Side-chain swaps in a nanobody against Required for excision 1-B domain-containing protein

The target was Required for excision 1-B domain-containing protein, from Scleractinia: MSHKELIKQFFTLQEERVKTYRTFDSGFKEYLESAPDYDFPSYRQLVHDITQKFNKISSDVITIETNFREAGHTSIAELIRRIQLKEKEKLELTAQFQIAQQNSASDPSNESKADETTAVKLSLQKLVDLIVELLEELKYEAEDILLEDT

The starting nanobody, numbered sequentially rather than by an antibody scheme, was: QVQLQESGGGLVMTGGSLRLSCAVSGRTSVILAMAWFRQAPGKEREFVSGMHYLPNVTYSADSVKDRFTISRDKTKNTVYLQMNSLKPEDTAVYYCAAGSFIDFDLVGRPEGYEYWGQGTQVTVSS

Structure prediction before any mutation:
């Protein structure tokens, strides 16, 4: 696979990651809305499915990173590595956000739990903004590769 | 960068009770699951009881589910295992483990856990 194709594959994988997060968020909201008879079996299956998707995406990105590093494209490989580390942090923070939402739902008049939910949401937004900045930097570093004509 | 410290083990008579504690320190925000495993001499490490924080659910091995209860004190960053009606076959080293996985199928699997305590001995005599 050419370096141009690898860069395009990387951005496709990032788009699949965004779609997977939307599925995760929607499924968690459906779980919370199933109260008081929480539909844990459906949510458990959803989490299993999205975990398989996240694992596949990460494996494919690691392969792309390795290809660029072995080819001497160290700046590109390093940006991909940084994005992978931030995506790991994003999954962790997404789980913390869902925990905060769960805690707030179980005690809806608790201002402290609502404030925690807001604080985690803001932290998650800042992280998403950073990932976008890294993706733009990668596009800049890969500009010559992307413009190479066959 | 997560440290786990078990305590509360010891010698107890058959039918007695013990409560194990697991103090959690360091970067605790990454933890989504906690579990107790045990290992008797000459046997493989086996799952005892665990919990996942998202959603907040608990699991126990069939051999202990009516006798052992896992719980958490979030304010103390401590997880407990209340062990009642102890039997000689419960004799083992008990390990606390912590993981960051979201997949509930990993709660009973030792390979899912990144952080482990050093263990506390529980000995049940007749």
């Amino acid at each position: 696979m050419s370096h141009k194709e690898l860069i395009k594959q990387f951005f496709t994988l990032q788009e699949e990651r965004v779609k997977t997060y939307r599925t995760f968020d929607s499924g968690f909201k459906e779980y919370l809305e199933s109260a008081p008879d929480y539909d844990f079996p459906s949510y458990r299956q959803l989490v299993h499915d999205i975990t398989q998707k996240f694992n596949k995406i990460s494996s494919d990105v690691i392969t792309i990173e390795t290809n660029f590093r072995e080819a001497g494209h160290t700046s590109i490989a390093e940006l991909i590595r940084r994005i992978q580390l931030k995506e790991k942090e994003k999954l962790e923070l997404t789980a913390q956000f869902q925990i905060a939402q769960q805690n707030s739902a179980s005690d809806p008049s608790n201002e402290s739990k609502a404030d925690e939910t807001t604080a985690v949401k803001l932290s998650l937004q800042k992280l998403v903004d950073l990932i976008v900045e890294l993706l733009e930097e990668l596009k800049y570093e890969a500009e010559d590769i992307l413009l190479e004509d066959t | 960068q997560v440290q786990l410290q078990e305590s509360g083990g010891g010698l107890v008579m058959t039918g007695g009770s013990l409560r194990l504690s697991c103090a959690v320190s360091g970067r605790t925000s990454v933890i989504l699951a906690m579990a107790w495993f045990r290992q008797a001499p000459g046997k493989e490490r086996e799952f005892v009881s665990g919990m996942h924080y998202l959603p907040n659910v608990t699991y126990s091995a069939d051999s202990v589910k009516d006798r052992f209860t896992i719980s958490r004190d979030k304010t103390k960053n401590t997880v407990y295992l209340q062990m009642n009606s102890l039997k000689p076959e419960d004799t083992a080293v008990y390990y606390c483990a912590a993981g960051s996985f979201i997949d509930f199928d990993l709660v009973g699997r030792p390979e899912g856990y990144e952080y482990w305590g050093q263990g506390t001995q529980v000995t049940v005599s007749s």

All structures and outcomes below were computed, and none was checked by experiment.

Trial 1. The swap p.Ser29Gln, in CDR1, left predicted binding essentially unchanged. The binder's Ser29 formed a backbone hydrogen bond with the target's Gln96, and Gln29 kept that bond while also resting against the same residue. The bond evidently tolerated either side chain, and the added contact brought no clear benefit, perhaps because holding a long, flexible side chain in place costs about as much as it gains. The starting design remained the parent sequence.

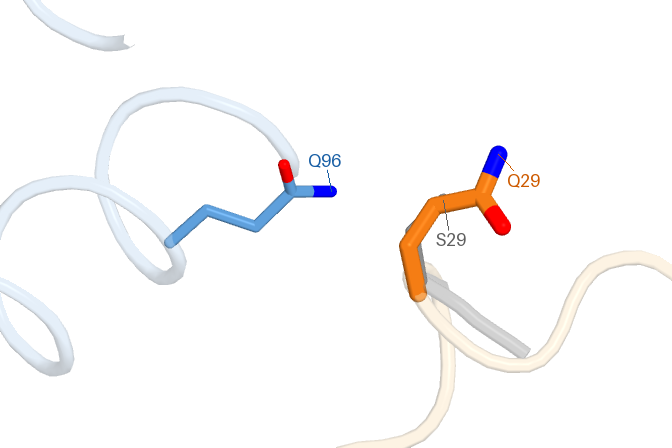
The p.Ser29Gln swap beside target Gln96, with the old side chain in gray, the new one in orange and the target in blue. Dashes in these pictures mark polar contacts in a single prediction; the discussion ignores those that don't recur across predictions.

Trial 2. In CDR2, p.Pro55Tyr was predicted to impair binding. Pro55 had nestled against an aromatic cluster on the target, made of Tyr31, Phe40 and Tyr43. Another ring might seem a natural partner for that cluster, but the variant could not be placed reliably on the target. Tyrosine is much larger than proline, so crowding was a plausible cause, though there were no dependable new contacts to confirm it. Pro55 stayed in the parent sequence.

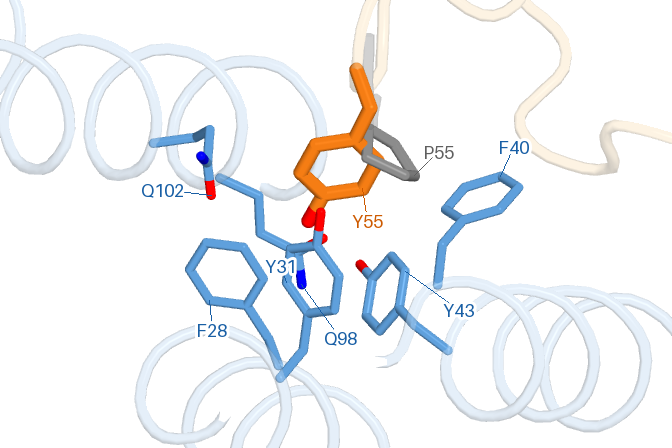
The p.Pro55Tyr swap among target residues including Tyr31, Phe40, Tyr43 and Gln102.

Trial 3. The paired swap p.Leu32Phe/p.Tyr53Trp, spanning CDR1 and CDR2, gave a better predicted binder. Leu32 had touched only the target's Ala95, whereas Phe32 lay across Glu92, Ala95, Gln96 and Ile99. Residues with that spacing share one face of a helix, and the small alanine among them probably left room for a flat ring. Trp53 retained the backbone hydrogen bond that Tyr53 had made with target Gln102 and added contact with Ile99, while the binder's Leu54 lost touch with Ala95. Broader nonpolar coverage of the helix may explain the gain, but this trial could not assign it to either swap. Both were carried forward.

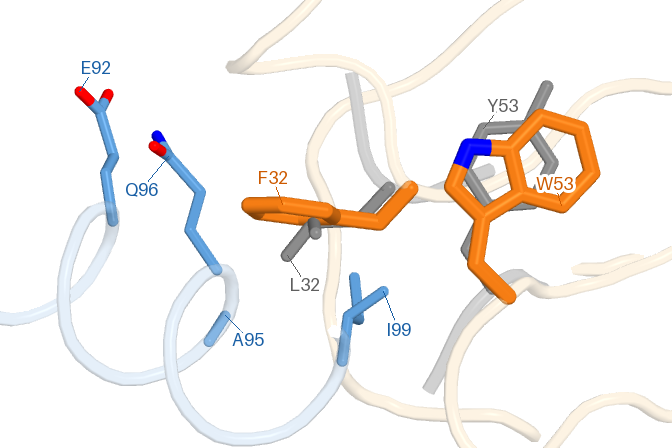
The p.Leu32Phe/p.Tyr53Trp swaps with target Glu92, Ala95, Gln96 and Ile99.

Trial 4. With p.Phe32Val, the nanobody was predicted to bind far worse. Where the phenylalanine had covered the target helix from Glu92 to Ile99, the valine variant had no trustworthy bound arrangement. Valine is also hydrophobic, but it is shorter than either phenylalanine or the original leucine and branches close to the backbone. It probably could not reach the surface they had touched. The parent sequence kept Phe32.

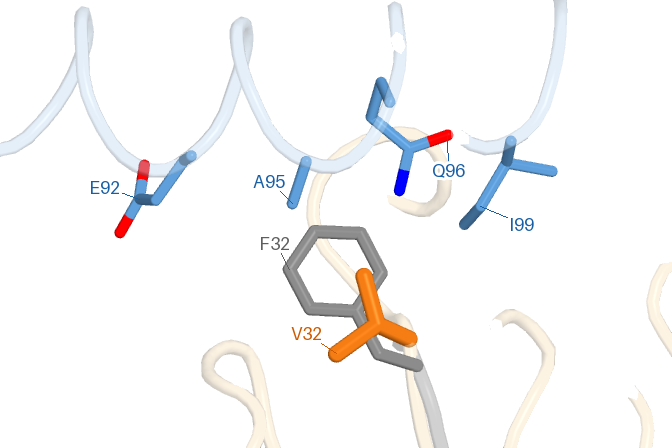
The p.Phe32Val swap facing target Glu92, Ala95, Gln96 and Ile99.

Trial 5. At the same CDR1 position, p.Phe32Tyr produced a much poorer predicted binder. Tyrosine preserves the ring that had lain against target Ala95 and its neighbours, yet the binding geometry became uncertain. The only chemical difference is a hydroxyl at the tip, which may have clashed or been buried without a hydrogen-bond partner. Taken with the valine result, this suggested a site that needed both reach and a nonpolar end. Phe32 was again retained.

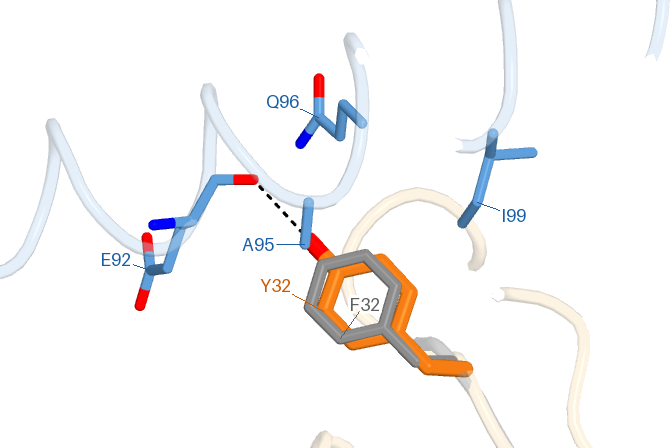
The p.Phe32Tyr swap alongside target Glu92, Ala95, Gln96 and Ile99.

Trial 6. The CDR3 swap p.Ile102Leu was predicted to improve binding. Ile102 had contacted the target's Phe24, Val47 and Leu91. Leu102 kept Phe24 and Leu91 but exchanged Val47 for Ala95, and the binder's Leu54 regained its own contact with Ala95. The two side chains are isomers, so shape was a likelier explanation than size or hydrophobicity. Moving the branch one carbon outward may have seated the residue better in this nonpolar patch. Leu102 joined the parent sequence.

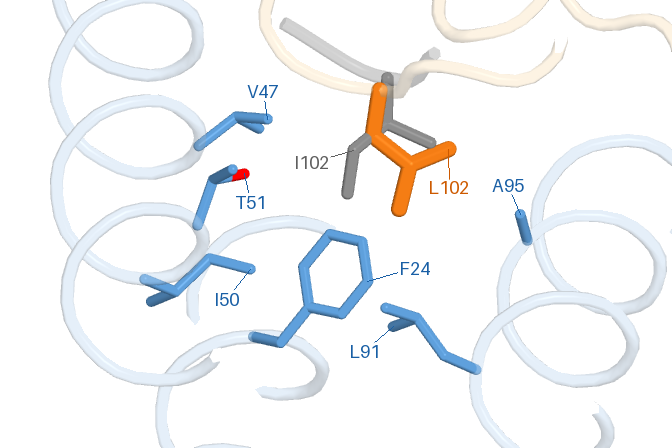
The p.Ile102Leu swap among target residues including Phe24, Val47, Leu91 and Ala95.

Trial 7. Removing that side chain with p.Leu102Gly was predicted to impair binding severely. Glycine had nothing to put in place of leucine's contacts with target Phe24, Leu91 and Ala95, and no well-defined complex emerged. Since both isoleucine and leucine had occupied this patch, it seemed to require hydrophobic bulk. Extra flexibility in CDR3 may have added to the loss. The swap was discarded.

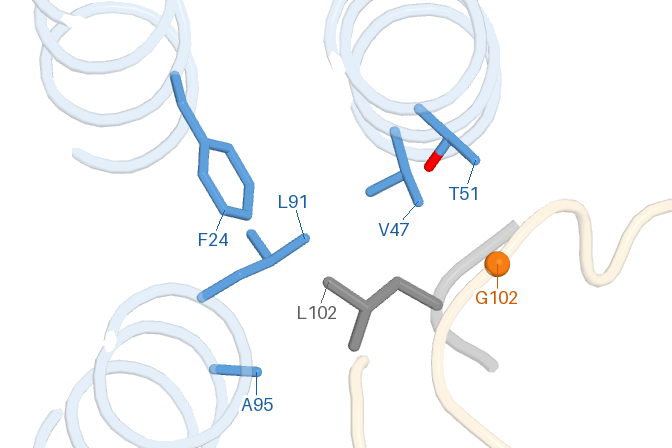
The p.Leu102Gly swap with target Phe24, Val47, Thr51, Leu91 and Ala95.

Trial 8. Back in CDR2, p.Pro55Gly made a better predicted binder. The proline's contacts with target Tyr31, Phe40 and Tyr43 disappeared, and Gly55 instead formed a backbone hydrogen bond with target Gln102. Next door, the binder's Leu54 lost contact with Ala95 and Gln98, so the gain came despite reduced packing. Glycine has the backbone NH that proline lacks and can adopt angles closed to other residues, either of which could have helped the loop meet Gln102. Tyrosine also has that NH but had fared worse, which pointed to small size or flexibility as part of the explanation. Gly55 was carried forward.

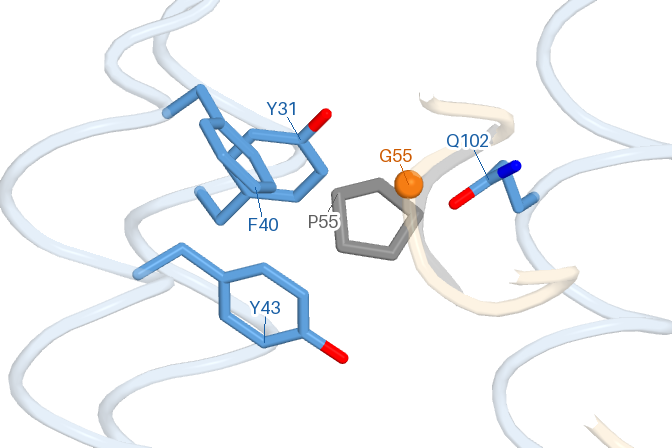
The p.Pro55Gly swap near target Tyr31, Phe40, Tyr43 and Gln102.

Trial 9. The neighbouring swap p.Leu54Ser yielded a far poorer predicted binder. In the parent sequence Leu54 leaned on the target's Ile99, and with serine there the nanobody had no reliable placement. A small hydroxyl-bearing side chain is a poor substitute for leucine against an aliphatic surface. The loss was large for so modest a contact, so Leu54 may also have helped to shape CDR2. Leucine was kept.

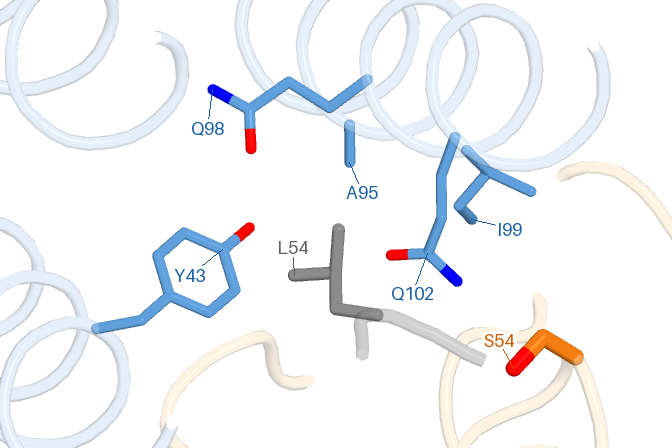
The p.Leu54Ser variant laid onto the parent's pose, with target Tyr43, Ala95, Gln98, Ile99 and Gln102.

Trial 10. After the CDR3 charge reversal p.Asp105Arg, the design was predicted to bind much worse. Asp105 had made a salt bridge with the target's Arg44 and a hydrogen bond with its His48. Arginine would remove that charge pairing and bring a long, positive side chain toward another one. Repulsion was the natural inference, although the variant's position on the target was too uncertain to show it. The parent sequence retained Asp105.

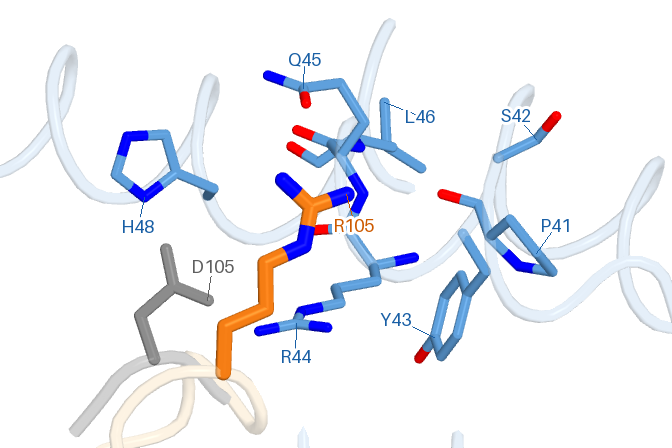
The p.Asp105Arg variant laid onto the parent's pose, with target residues including Arg44 and His48.

Trial 11. The CDR2 swap p.Asn56Val was predicted to impair binding greatly. Asn56 had only grazed the target's Gln102, but with valine the nanobody shifted, and Val56 met target Leu146 instead. Binder Leu54 came away from Ile99, Gly55 lost its hydrogen bond with Gln102, and Asp103 left Thr51. Asparagine's own faint contact did not explain so large an effect. It readily adopts turn conformations that suit beta-branched valine poorly, so it may have been supporting the shape of the loop. The swap was not kept.

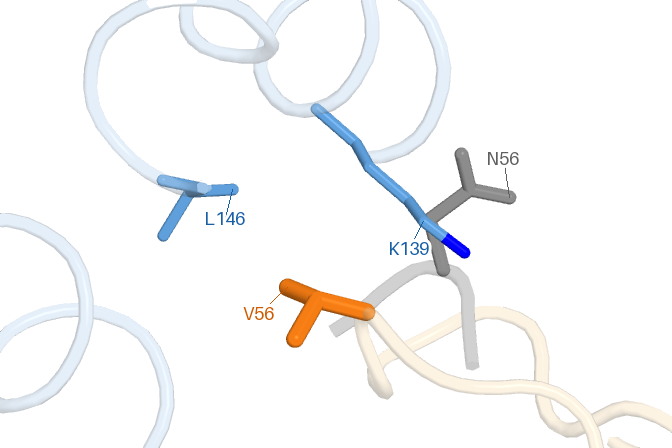
The p.Asn56Val swap, with the earlier binder laid onto the variant's pose beside target Lys139 and Leu146.

Trial 12. Restoring the original CDR2 residue through p.Trp53Tyr was predicted to improve binding. Both rings sat against the target's Ile99, so the contacts offered no explanation for the difference. The result hinted that Phe32 had supplied the benefit in trial 3, but positions 55 and 102 had changed since then, and tryptophan might have behaved differently in the earlier setting. Tyr53 went back into the parent sequence.

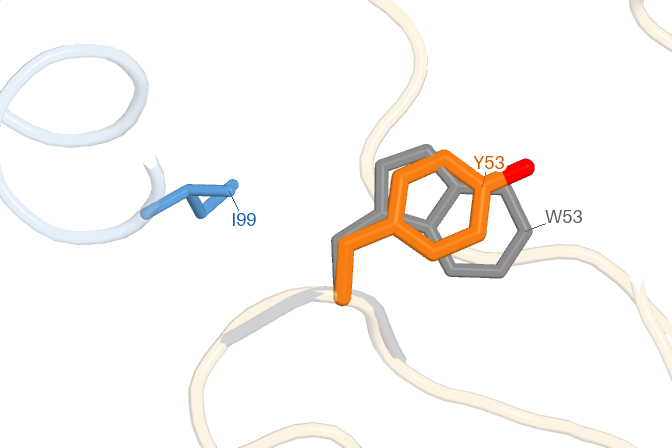
The p.Trp53Tyr swap next to target Ile99.

Trial 13. The variant carrying p.Asp103Pro in CDR3 was a far poorer predicted binder. By this stage Asp103 lay against the target's His48 and hydrogen-bonded to it, whereas Pro103 touched Thr51. The changes extended further, as the binder's Asp105 lost its salt bridge with Arg44 and its Val30 lost contact with Glu92. Proline has no polar side-chain group and restricts the backbone, so it may have both removed a bond and distorted the loop. Asp103 stayed.

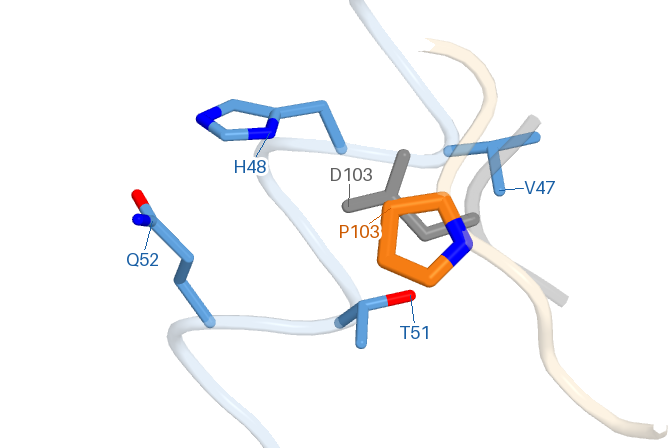
The p.Asp103Pro swap with target Val47, His48, Thr51 and Gln52.

Trial 14. In CDR1, p.Arg27Lys made no appreciable difference to predicted binding. Arg27 had formed a salt bridge with the target's Glu92, while Lys27 found no consistent partner. That bridge therefore seemed to contribute little, as is common for charge pairs exposed to water. Both residues are positive, however, so the trial did not test whether the charge itself mattered. The parent sequence kept Arg27.

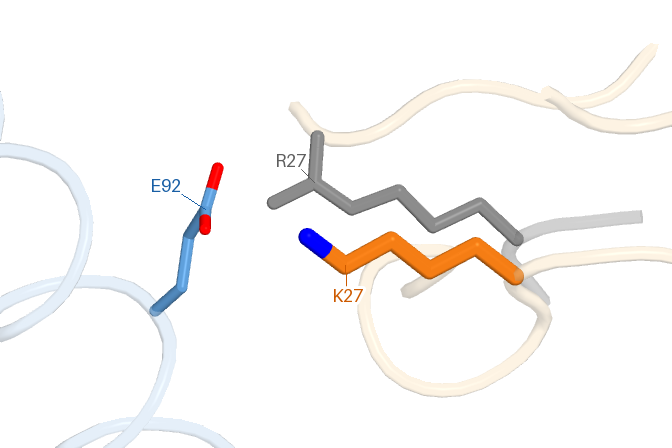
The p.Arg27Lys swap near target Glu92.

Trial 15. With p.Asp103Gly, the nanobody was predicted to bind worse. The aspartate's hydrogen bond and packing with target His48 gave way to a glancing contact with Val47, and the salt bridge between binder Asp105 and target Arg44 was lost again. Rigid proline and flexible glycine had both broken that bridge, suggesting that Asp103 helped hold this stretch of CDR3 in position. Glycine's milder penalty may have reflected less backbone strain. The swap was dropped.

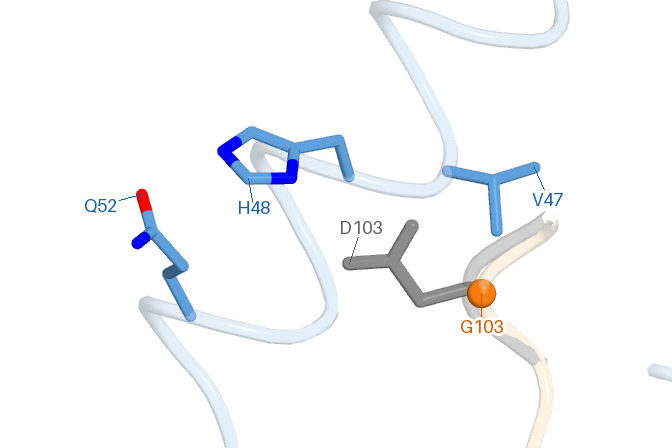
The p.Asp103Gly swap beside target Val47, His48 and Gln52.

The best design overall came from trial 12 and differed from the start by p.Leu32Phe/p.Pro55Gly/p.Ile102Leu. It was a far better predicted binder than the starting nanobody, and its interface was modelled with confidence.

Its sequence was: QVQLQESGGGLVMTGGSLRLSCAVSGRTSVIFAMAWFRQAPGKEREFVSGMHYLGNVTYSADSVKDRFTISRDKTKNTVYLQMNSLKPEDTAVYYCAAGSFLDFDLVGRPEGYEYWGQGTQVTVSS

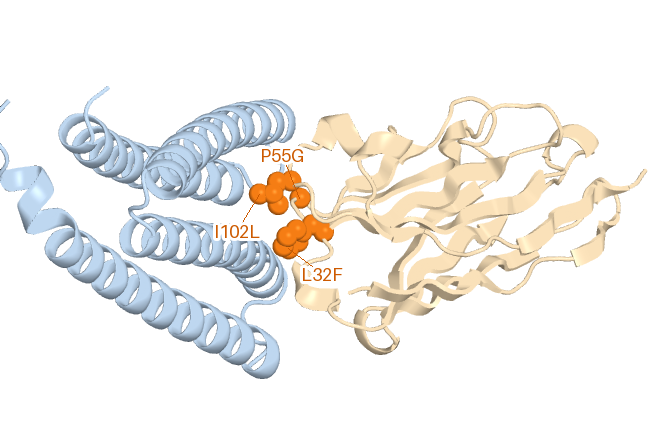
The whole final complex, with the target in pale blue, the binder in pale orange and the side chains that differ from the start as orange spheres.

Taken together, the predictions favored closely fitted nonpolar side chains against the target's helical surface around Leu91, Ala95 and Ile99. On the binder, that meant phenylalanine at 32, leucine at 54 and 102, and tyrosine over tryptophan at 53. In CDR2 they favored glycine at 55, with its backbone bond to target Gln102, and asparagine at 56. In CDR3 they favored aspartates at 103 and 105, facing target His48 and Arg44. The binder's Phe104 lay against target Phe40, Tyr43, Arg44 and Val47, its Val57 against Phe40 and its Val30 against Glu92, but none of these was varied. Positions 27 and 29 tolerated the swaps tried without benefit.

The predictions argued against valine or tyrosine at binder position 32, loss of hydrophobic bulk at 54 or 102, a large ring at 55, valine at 56, proline or glycine at 103, and a positive charge at 105.